# Substitutions in a minibinder against a DUF1307 protein

The target was a DUF1307 domain-containing protein from Eubacteriales: MKIKLKDNTELTVTESSTATKITADFSSAEDIENFRKKLTDENLSAFRYIKDDTGEIIGEYKNYTFETVSYLYSEEKSVFEASFNIRQLSNIEVRLAAVEAGQTTQNDAIAEMSEVIYSE

The starting binder had 64 residues: QSRRKRKVEVIIYQFRDGPGRERFAAFLRVDGGRPIELPDVAYDRDFSRVTRIASRAAKRLARQ

Predicted complex (target, then binder):
């Protein structure tokens, strides 16, 4: 099974991987570090699990963010076993991120949100 | 009893104080026990440095 990030980065992952936990084997801690750097909010805004040989989509996920990485060395397998915990952003968090990244026309979107916020 | 060597898991948490203000803390967990924070990497902004320090500490601990 592979994970495919928004920038088309692919990694072979274990079948125990879920929407909130990416589990994979790595040859080194440096490789774990390099993959963690790919787990940006942009790359996790749309990602999917696919089958190795067919590319069949197993699952599709939107708007996740990185929280934690854990790993240990397996002497039996001679690899690092790593897990990356990710969390789905709330609707409020997605809207806030869009405002910060866009600043698009601060006009209607910000004014509309300001009216909603101040009505509390 | 059958477990001769300790399994040391590295756990690195990301904390955000705002946009672009990510910091990292590292913990070690021995044989599924309670995670223990590494004081030398308390809330460092450099993920690579945190990983290097935590990995060396875990290797040393696993060999004891």

The site combined a target strand, running from Thr65 to Leu72, with a neighbouring helical surface bearing Ala29, Glu33, Arg36, Lys37 and Asp41. The binder's first strand paired with the target strand through backbone hydrogen bonds, while its helix and second strand reached the helical surface.

All structures and outcomes here came from a prediction model's assessment of the interface, and none was measured. Each mutant was made from, and compared with, the best design so far, called the baseline.

## Thr51 to Val

Thr51, in the binder's helix, only grazed the target's Ala29 and Tyr71. Changing it to Val was predicted to boost binding, and the mutant became the baseline.

Val51 kept both light contacts and also brushed the target's Glu33. Valine has nearly the shape of threonine, with a methyl in place of the hydroxyl, so it probably suited the nonpolar surfaces of the alanine and the tyrosine ring better.

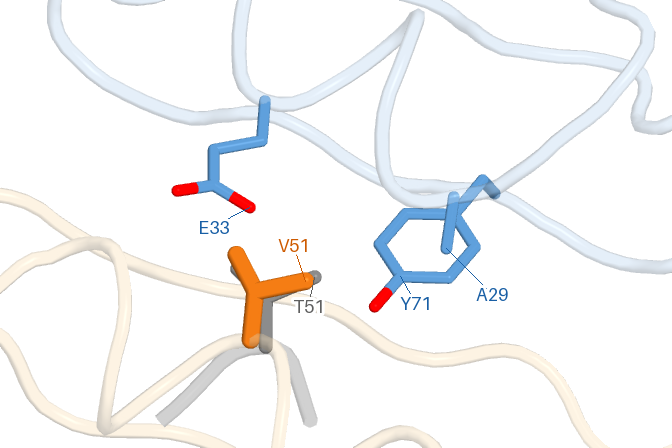
Thr51 to Val beside the target's Ala29, Glu33 and Tyr71, with the old side chain gray, the new one orange and target residues blue. In every panel, a dashed line is a polar contact in that particular model; the text counts only contacts that most of the models share.

## Lys7 to Arg

Lys7 sat in a binder loop, with no lasting contact to the target. The Arg mutant ranked about level with the baseline and was not kept. Arg7 just reached the target's Leu72 and Glu81, apparently too loosely to matter.

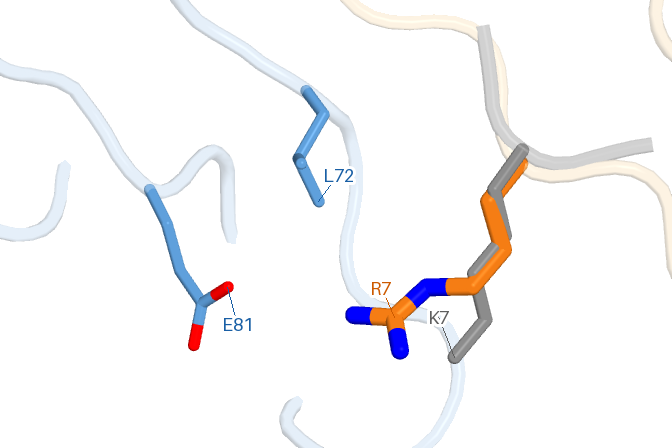
Lys7 to Arg, with the target's Leu72 and Glu81.

## Tyr43 to Phe

Tyr43, another binder loop residue, also made no regular contact with the target. Substituting Phe left predicted binding essentially unchanged, and the baseline stood. Phe43 stayed clear of the target too, so the missing hydroxyl had no interface role to lose.

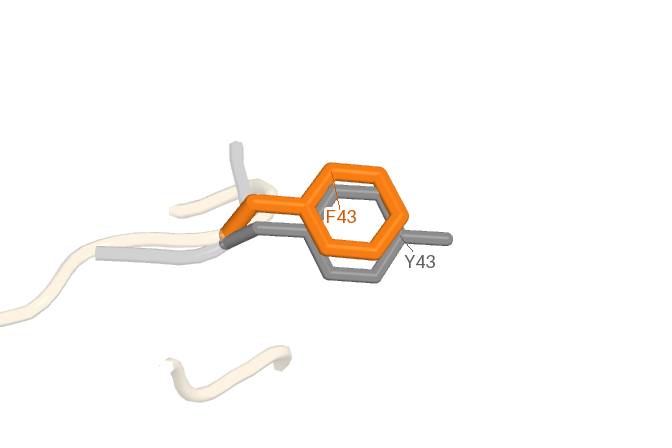
Tyr43 to Phe, with no target residue near enough to draw.

## Glu9 to Asp and Phe47 to Val

Glu9, on the binder's first strand, hydrogen-bonded to the target's Ser70 and lay against Ser70 and Leu72. Phe47, in the binder's helix, rested on the target's Glu33, Arg36 and Val69. Shortening them to Asp and Val made the binder far less likely to bind, by the model.

The mutant could not be placed reliably on the target. Losing a ring that spanned the target's helix and strand was a plausible cause, but the shorter acid may have contributed.

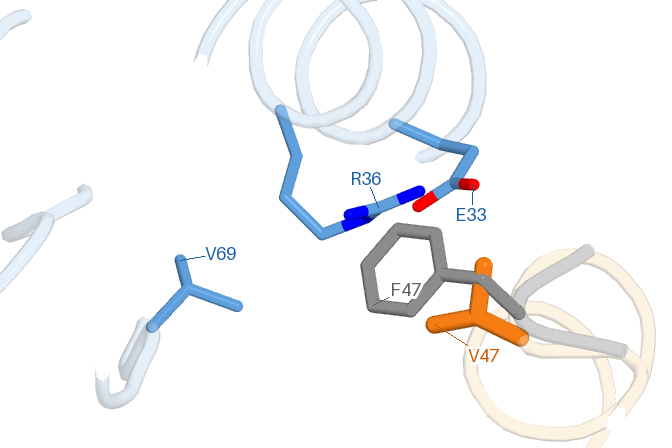
Phe47 to Val, with the target's Glu33, Arg36 and Val69.

## Glu9 to Phe and Ile12 to Leu

Here Phe replaced the binder's Glu9, partner of the target's Ser70, and Leu replaced Ile12, which paired backbones with the target's Val69 and leaned on it. The mutant ranked far lower.

Again the model found no convincing docked arrangement. Phenylalanine cannot reproduce the side-chain hydrogen bond, and leucine lacks the beta branching that favors strands, so either could have been responsible.

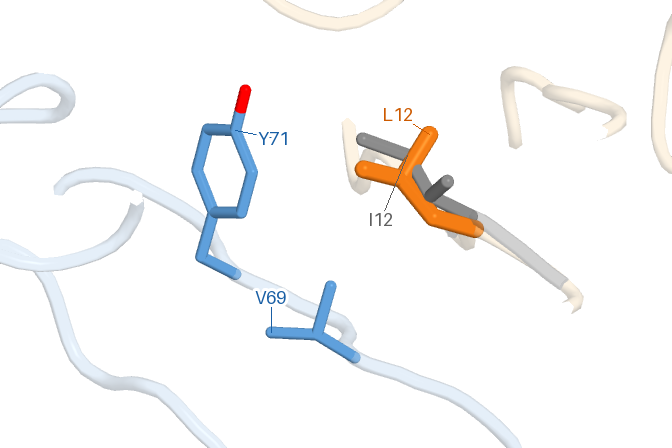
Ile12 to Leu, with the mutant laid onto the baseline's pose beside the target's Val69 and Tyr71.

## Phe47 to Tyr

Tyr added a single hydroxyl to the binder's Phe47, the ring lying across the target's Glu33, Arg36 and Val69. This was predicted to weaken binding sharply.

Tyr47 still met Glu33 and Arg36 but no longer Val69. The binder's Gln14 and Phe24 also lost their hold on the target's Arg36, and its Ser48 lost a hydrogen bond to the target's Lys37. The hydroxyl probably fitted poorly in this snug, partly nonpolar spot and displaced its surroundings.

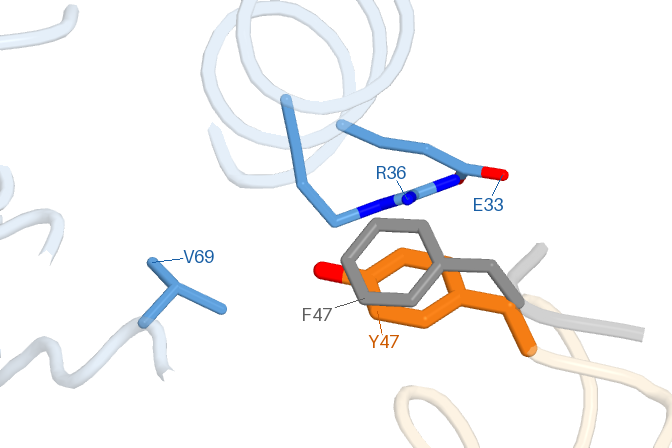
Phe47 to Tyr, with the target's Glu33, Arg36 and Val69.

## Val8 to Ile and Glu9 to Ala

The binder's Val8 skimmed the target's Tyr71 and Leu72, next to Glu9 with its bond to the target's Ser70. With Ile and Ala in these two strand positions, the design ranked worse.

Ile8 made the same faint contacts, whereas Ala9 kept Leu72 and lost Ser70 altogether. That loss was the likelier explanation, although the substitutions were not separated.

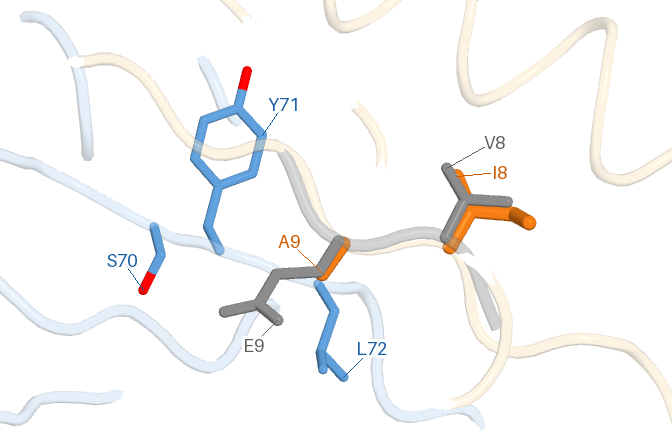
Glu9 to Ala and Val8 to Ile, with the target's Ser70, Tyr71 and Leu72.

## Lys5 to Tyr and Gln14 to Leu

Lys5, in a binder loop, formed a salt bridge with the target's Glu75. Gln14, on the binder's first strand, hydrogen-bonded to the target's Arg36 and the backbone of Phe66, lay against Phe66, and paired backbones with Glu67. With Tyr5 and Leu14, the mutant was about as likely to bind as the baseline, by the model, and was not adopted.

Tyr5 lost touch with the target. Leu14 gave up both side-chain hydrogen bonds but preserved the packing and backbone pairing. Those polar contacts therefore seemed dispensable, perhaps because leucine filled a similar space with more nonpolar surface.

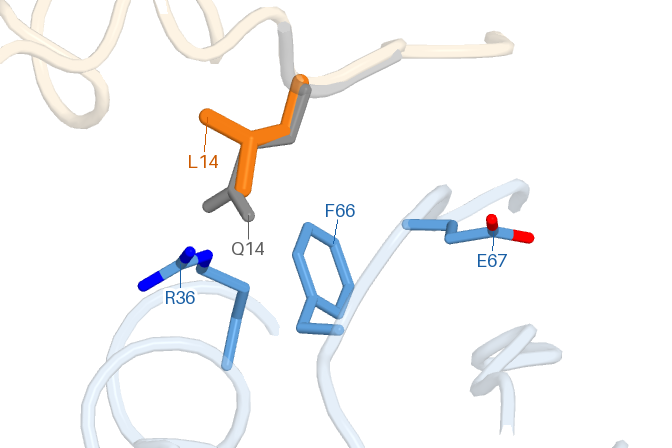
Gln14 to Leu, with the target's Arg36, Phe66 and Glu67.

## Gln14 to Gly and Ser48 to Gln

Gly removed the binder's Gln14 side chain from the target's Arg36 and Phe66, while Gln replaced the helical Ser48, which hydrogen-bonded to the target's Glu33 and Lys37. The pair was predicted to diminish binding greatly.

Gly14 retained only the backbone bond to the target's Glu67, and Gln48 lay against Glu33 with neither hydrogen bond. A new salt bridge from the binder's Glu22 to Arg36 evidently did not compensate. Both positions lost contacts, so the cost could not be assigned to one.

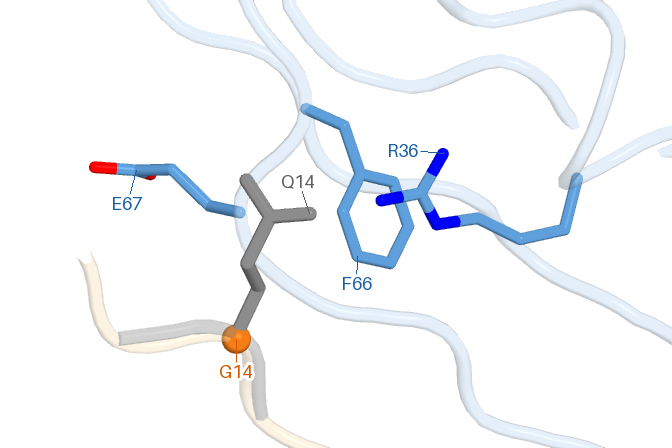
Gln14 to Gly, with the target's Arg36, Phe66 and Glu67.

## Val10 to His

Val10, on the binder's first strand, met the target's Tyr71 through both backbone hydrogen bonding and side-chain packing. The His mutant ranked much lower.

His10 kept both interactions, but the binder's Ser55 lost its hydrogen bond to Tyr71, and its Gln14 and Phe24 disengaged from the target's Arg36. The larger, more polar ring may have crowded Tyr71 and shifted the binder.

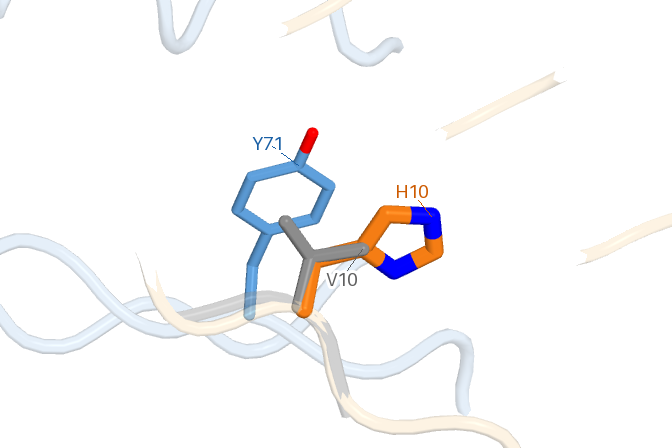
Val10 to His, with the target's Tyr71.

## Val10 to Ala and Tyr13 to Phe

Ala trimmed the binder's Val10 where it met the target's Tyr71, and Phe replaced Tyr13, which lay on the target's Thr68. Together they were predicted to weaken binding.

Both new residues kept their partners, although the binder's Phe24 came off the target's Arg36. Alanine offers less packing surface and favors strands less than valine, which could explain the decline, but a contribution from Phe13 could not be excluded.

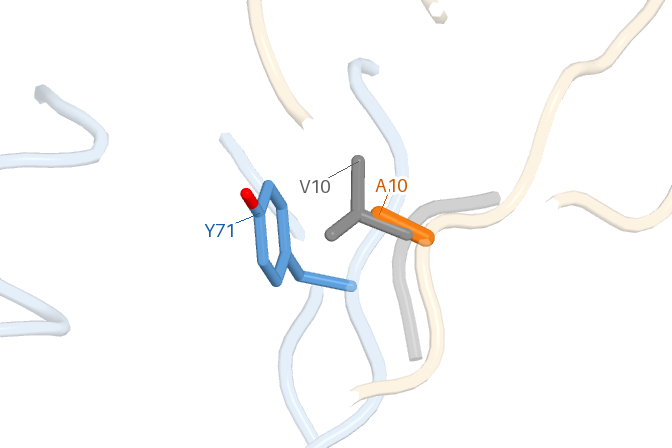
Val10 to Ala, with the target's Tyr71.

## Val8 to Gly and Glu9 to Gln

The binder's Val8, in light contact with the target's Tyr71 and Leu72, became Gly, and Glu9, bonded to the target's Ser70, became Gln. By the model, this mutant was much less likely to bind.

Gly8 stayed marginally in contact, and Gln9 lay against Ser70 and Leu72 without the hydrogen bond. The binder's Ser48 also lost its bond to the target's Lys37. Glycine may have loosened the strand, compounding the loss at Ser70.

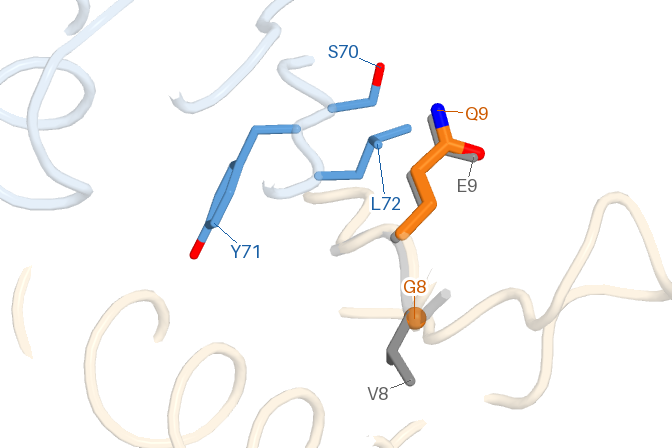
Glu9 to Gln and Val8 to Gly, with the target's Ser70, Tyr71 and Leu72.

## Arg16 to Pro

Arg16, on the binder's first strand, made a salt bridge with the target's Asp41 and a hydrogen bond to Thr65. Substituting Pro was predicted to diminish binding severely.

Pro16 held no lasting contact with the target. Proline removes the charge and reach of arginine and also restricts the backbone, so the penalty may have reflected both lost bonds and a distorted strand.

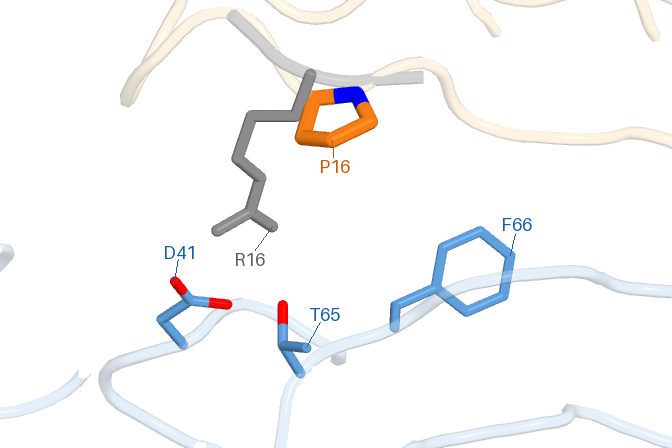
Arg16 to Pro, with the target's Asp41, Thr65 and Phe66.

## Gln14 to Phe

Phe took the place of the binder's Gln14, which touched the target's Arg36, Phe66 and Glu67. The mutant ranked far worse.

Phe14 kept the Phe66 packing and Glu67 backbone bond but neither side-chain hydrogen bond, and the binder's Ser48 let go of the target's Lys37. Leucine had lost the same two bonds at position 14 with no net penalty, so the bulk of the rigid ring was the more probable problem.

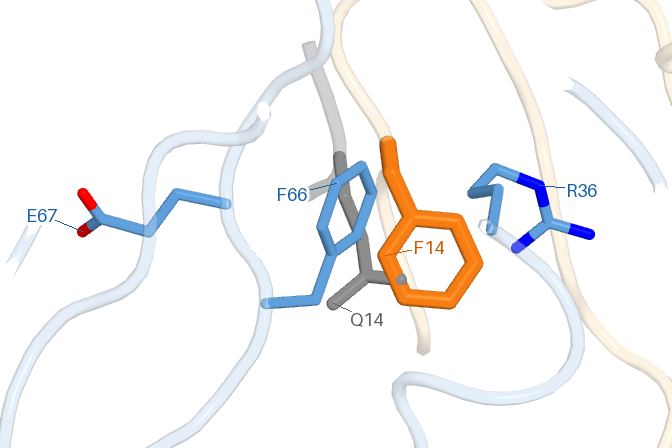
Gln14 to Phe, with the target's Arg36, Phe66 and Glu67.

## Phe47 to Leu

Leu replaced the binder's Phe47, nestled against the target's Glu33, Arg36 and Val69. Predicted binding weakened drastically.

No reliable binding arrangement emerged. Since leucine is also hydrophobic, and Tyr and the mutant containing Val had fared poorly too, this spot appeared to need the size and flat shape of an unmodified phenyl ring.

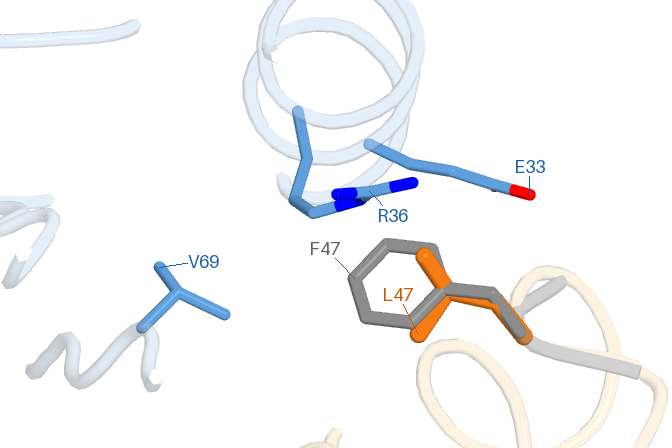
Phe47 to Leu, with the target's Glu33, Arg36 and Val69.

## Tyr13 to Arg and Phe24 to Tyr

The binder's Tyr13 lay on the target's Thr68, and Phe24, on its second strand, lay against the target's Arg36. Changing them to Arg and Tyr was predicted to strengthen binding, and both were carried into the new baseline.

Tyr24 now hydrogen-bonded to Arg36. Arg13 only brushed the target's Glu67 and Thr68, and the binder's Ile11 no longer rested on the target's Ser70. The new hydrogen bond could have helped, as could a positive charge near Glu67, but neither substitution was tested alone.

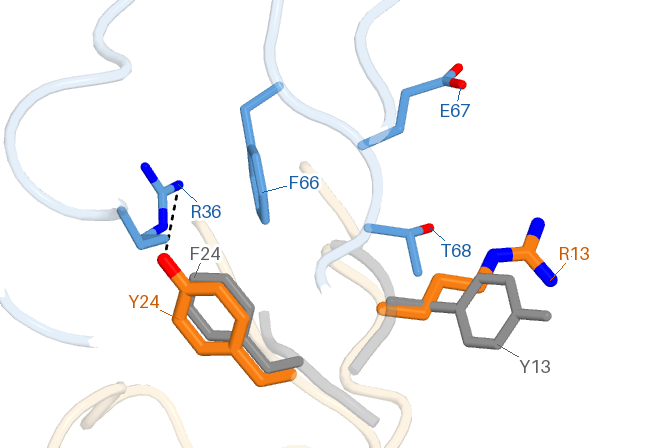
Tyr13 to Arg and Phe24 to Tyr, with the target's Arg36, Phe66, Glu67 and Thr68.

## Ile12 to Asn

The binder's Ile12 paired with the backbone of the target's Val69 and packed against that residue. With Asn there, the design ranked far below the baseline.

Asn12 kept those contacts and added a hydrogen bond to the target's Tyr71. Elsewhere, the binder's Arg13 settled on the target's Thr68 and its Ser48 gained a backbone hydrogen bond with Glu33. However, the binder lost Lys5 packing on Glu75, Glu9 packing on Leu72 and the Gln14 bond to Arg36. A polar amide with little strand preference was probably a poor replacement for a branched hydrocarbon beside Val69.

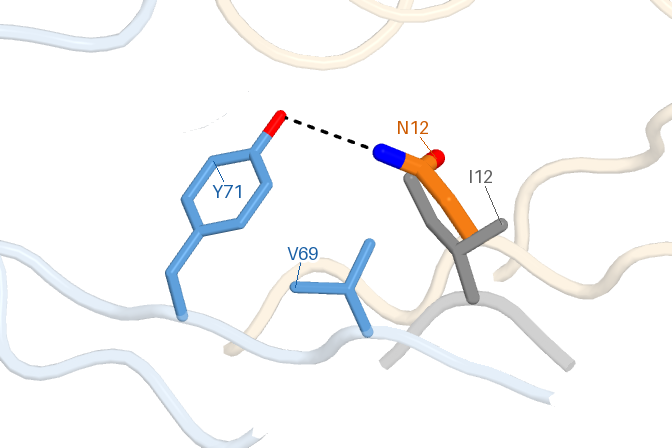
Ile12 to Asn, with the target's Val69 and Tyr71.

## Lys5 to Leu and Leu61 to Val

The binder's Lys5 lay against the target's Glu75 and formed a salt bridge with it, while Leu61, in the binder's helix, did not engage the target. Substituting Leu and Val, respectively, left the ranking about the same, and neither was kept.

Leu5 retained the packing without the salt bridge, Val61 stayed out of contact, and the binder's Ile11 returned to the target's Ser70. The salt bridge again seemed to add little.

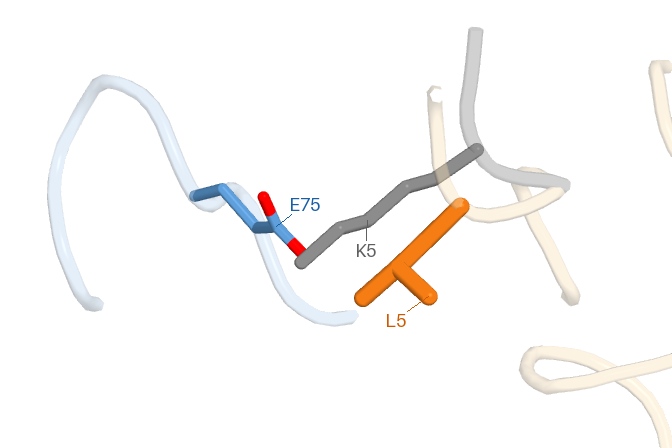
Lys5 to Leu, with the target's Glu75.

## The resulting design

The best design overall carried Thr51 to Val, Tyr13 to Arg and Phe24 to Tyr: QSRRKRKVEVIIRQFRDGPGRERYAAFLRVDGGRPIELPDVAYDRDFSRVVRIASRAAKRLARQ

It ranked higher than the starting binder, and its interface was predicted with confidence. In this complex the binder's Val51 packed against the target's Ala29, and its Pro19 against the target's Glu100.

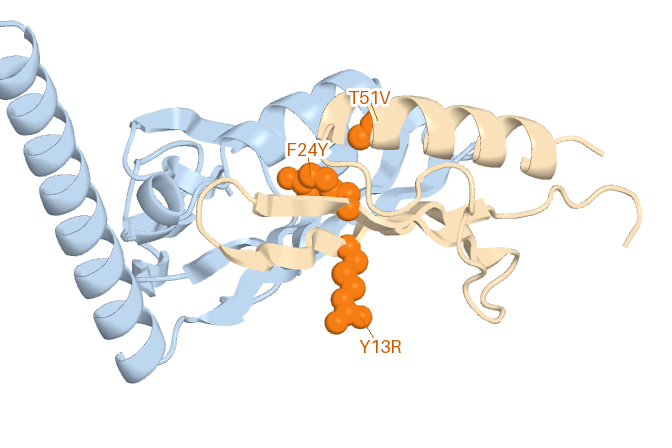
The whole final complex, with the target pale blue, the binder pale orange and side chains that differ from the start as orange spheres.

## What this target wants from a binder

The predictions favored a binder strand paired with the target's Glu67, Val69 and Tyr71. Along it, they preferred beta-branched hydrophobic residues at binder positions 10 and 12, and a medium-sized Gln or Leu at 14 against the target's Phe66. Arg16 linked the target's Asp41 and Thr65. Glu9 looked worth keeping for its bond to the target's Ser70, although it was never changed alone.

In the binder's helix, the model favored Phe at 47, bridging the target's Glu33, Arg36 and Val69, and a small nonpolar Val at 51 beside Ala29. The binder's Ser48 and Ser55 supplied hydrogen bonds, but their individual value was not established. Tyr24, bonded to the target's Arg36, was favored together with Arg13.

The predictions argued against Tyr or smaller hydrophobic residues at binder position 47, polar residues at 10 or 12, a ring at 14, and proline or probably glycine in the pairing strand. Binder positions 5, 7, 43 and 61 tolerated the substitutions tried, with no predicted gain.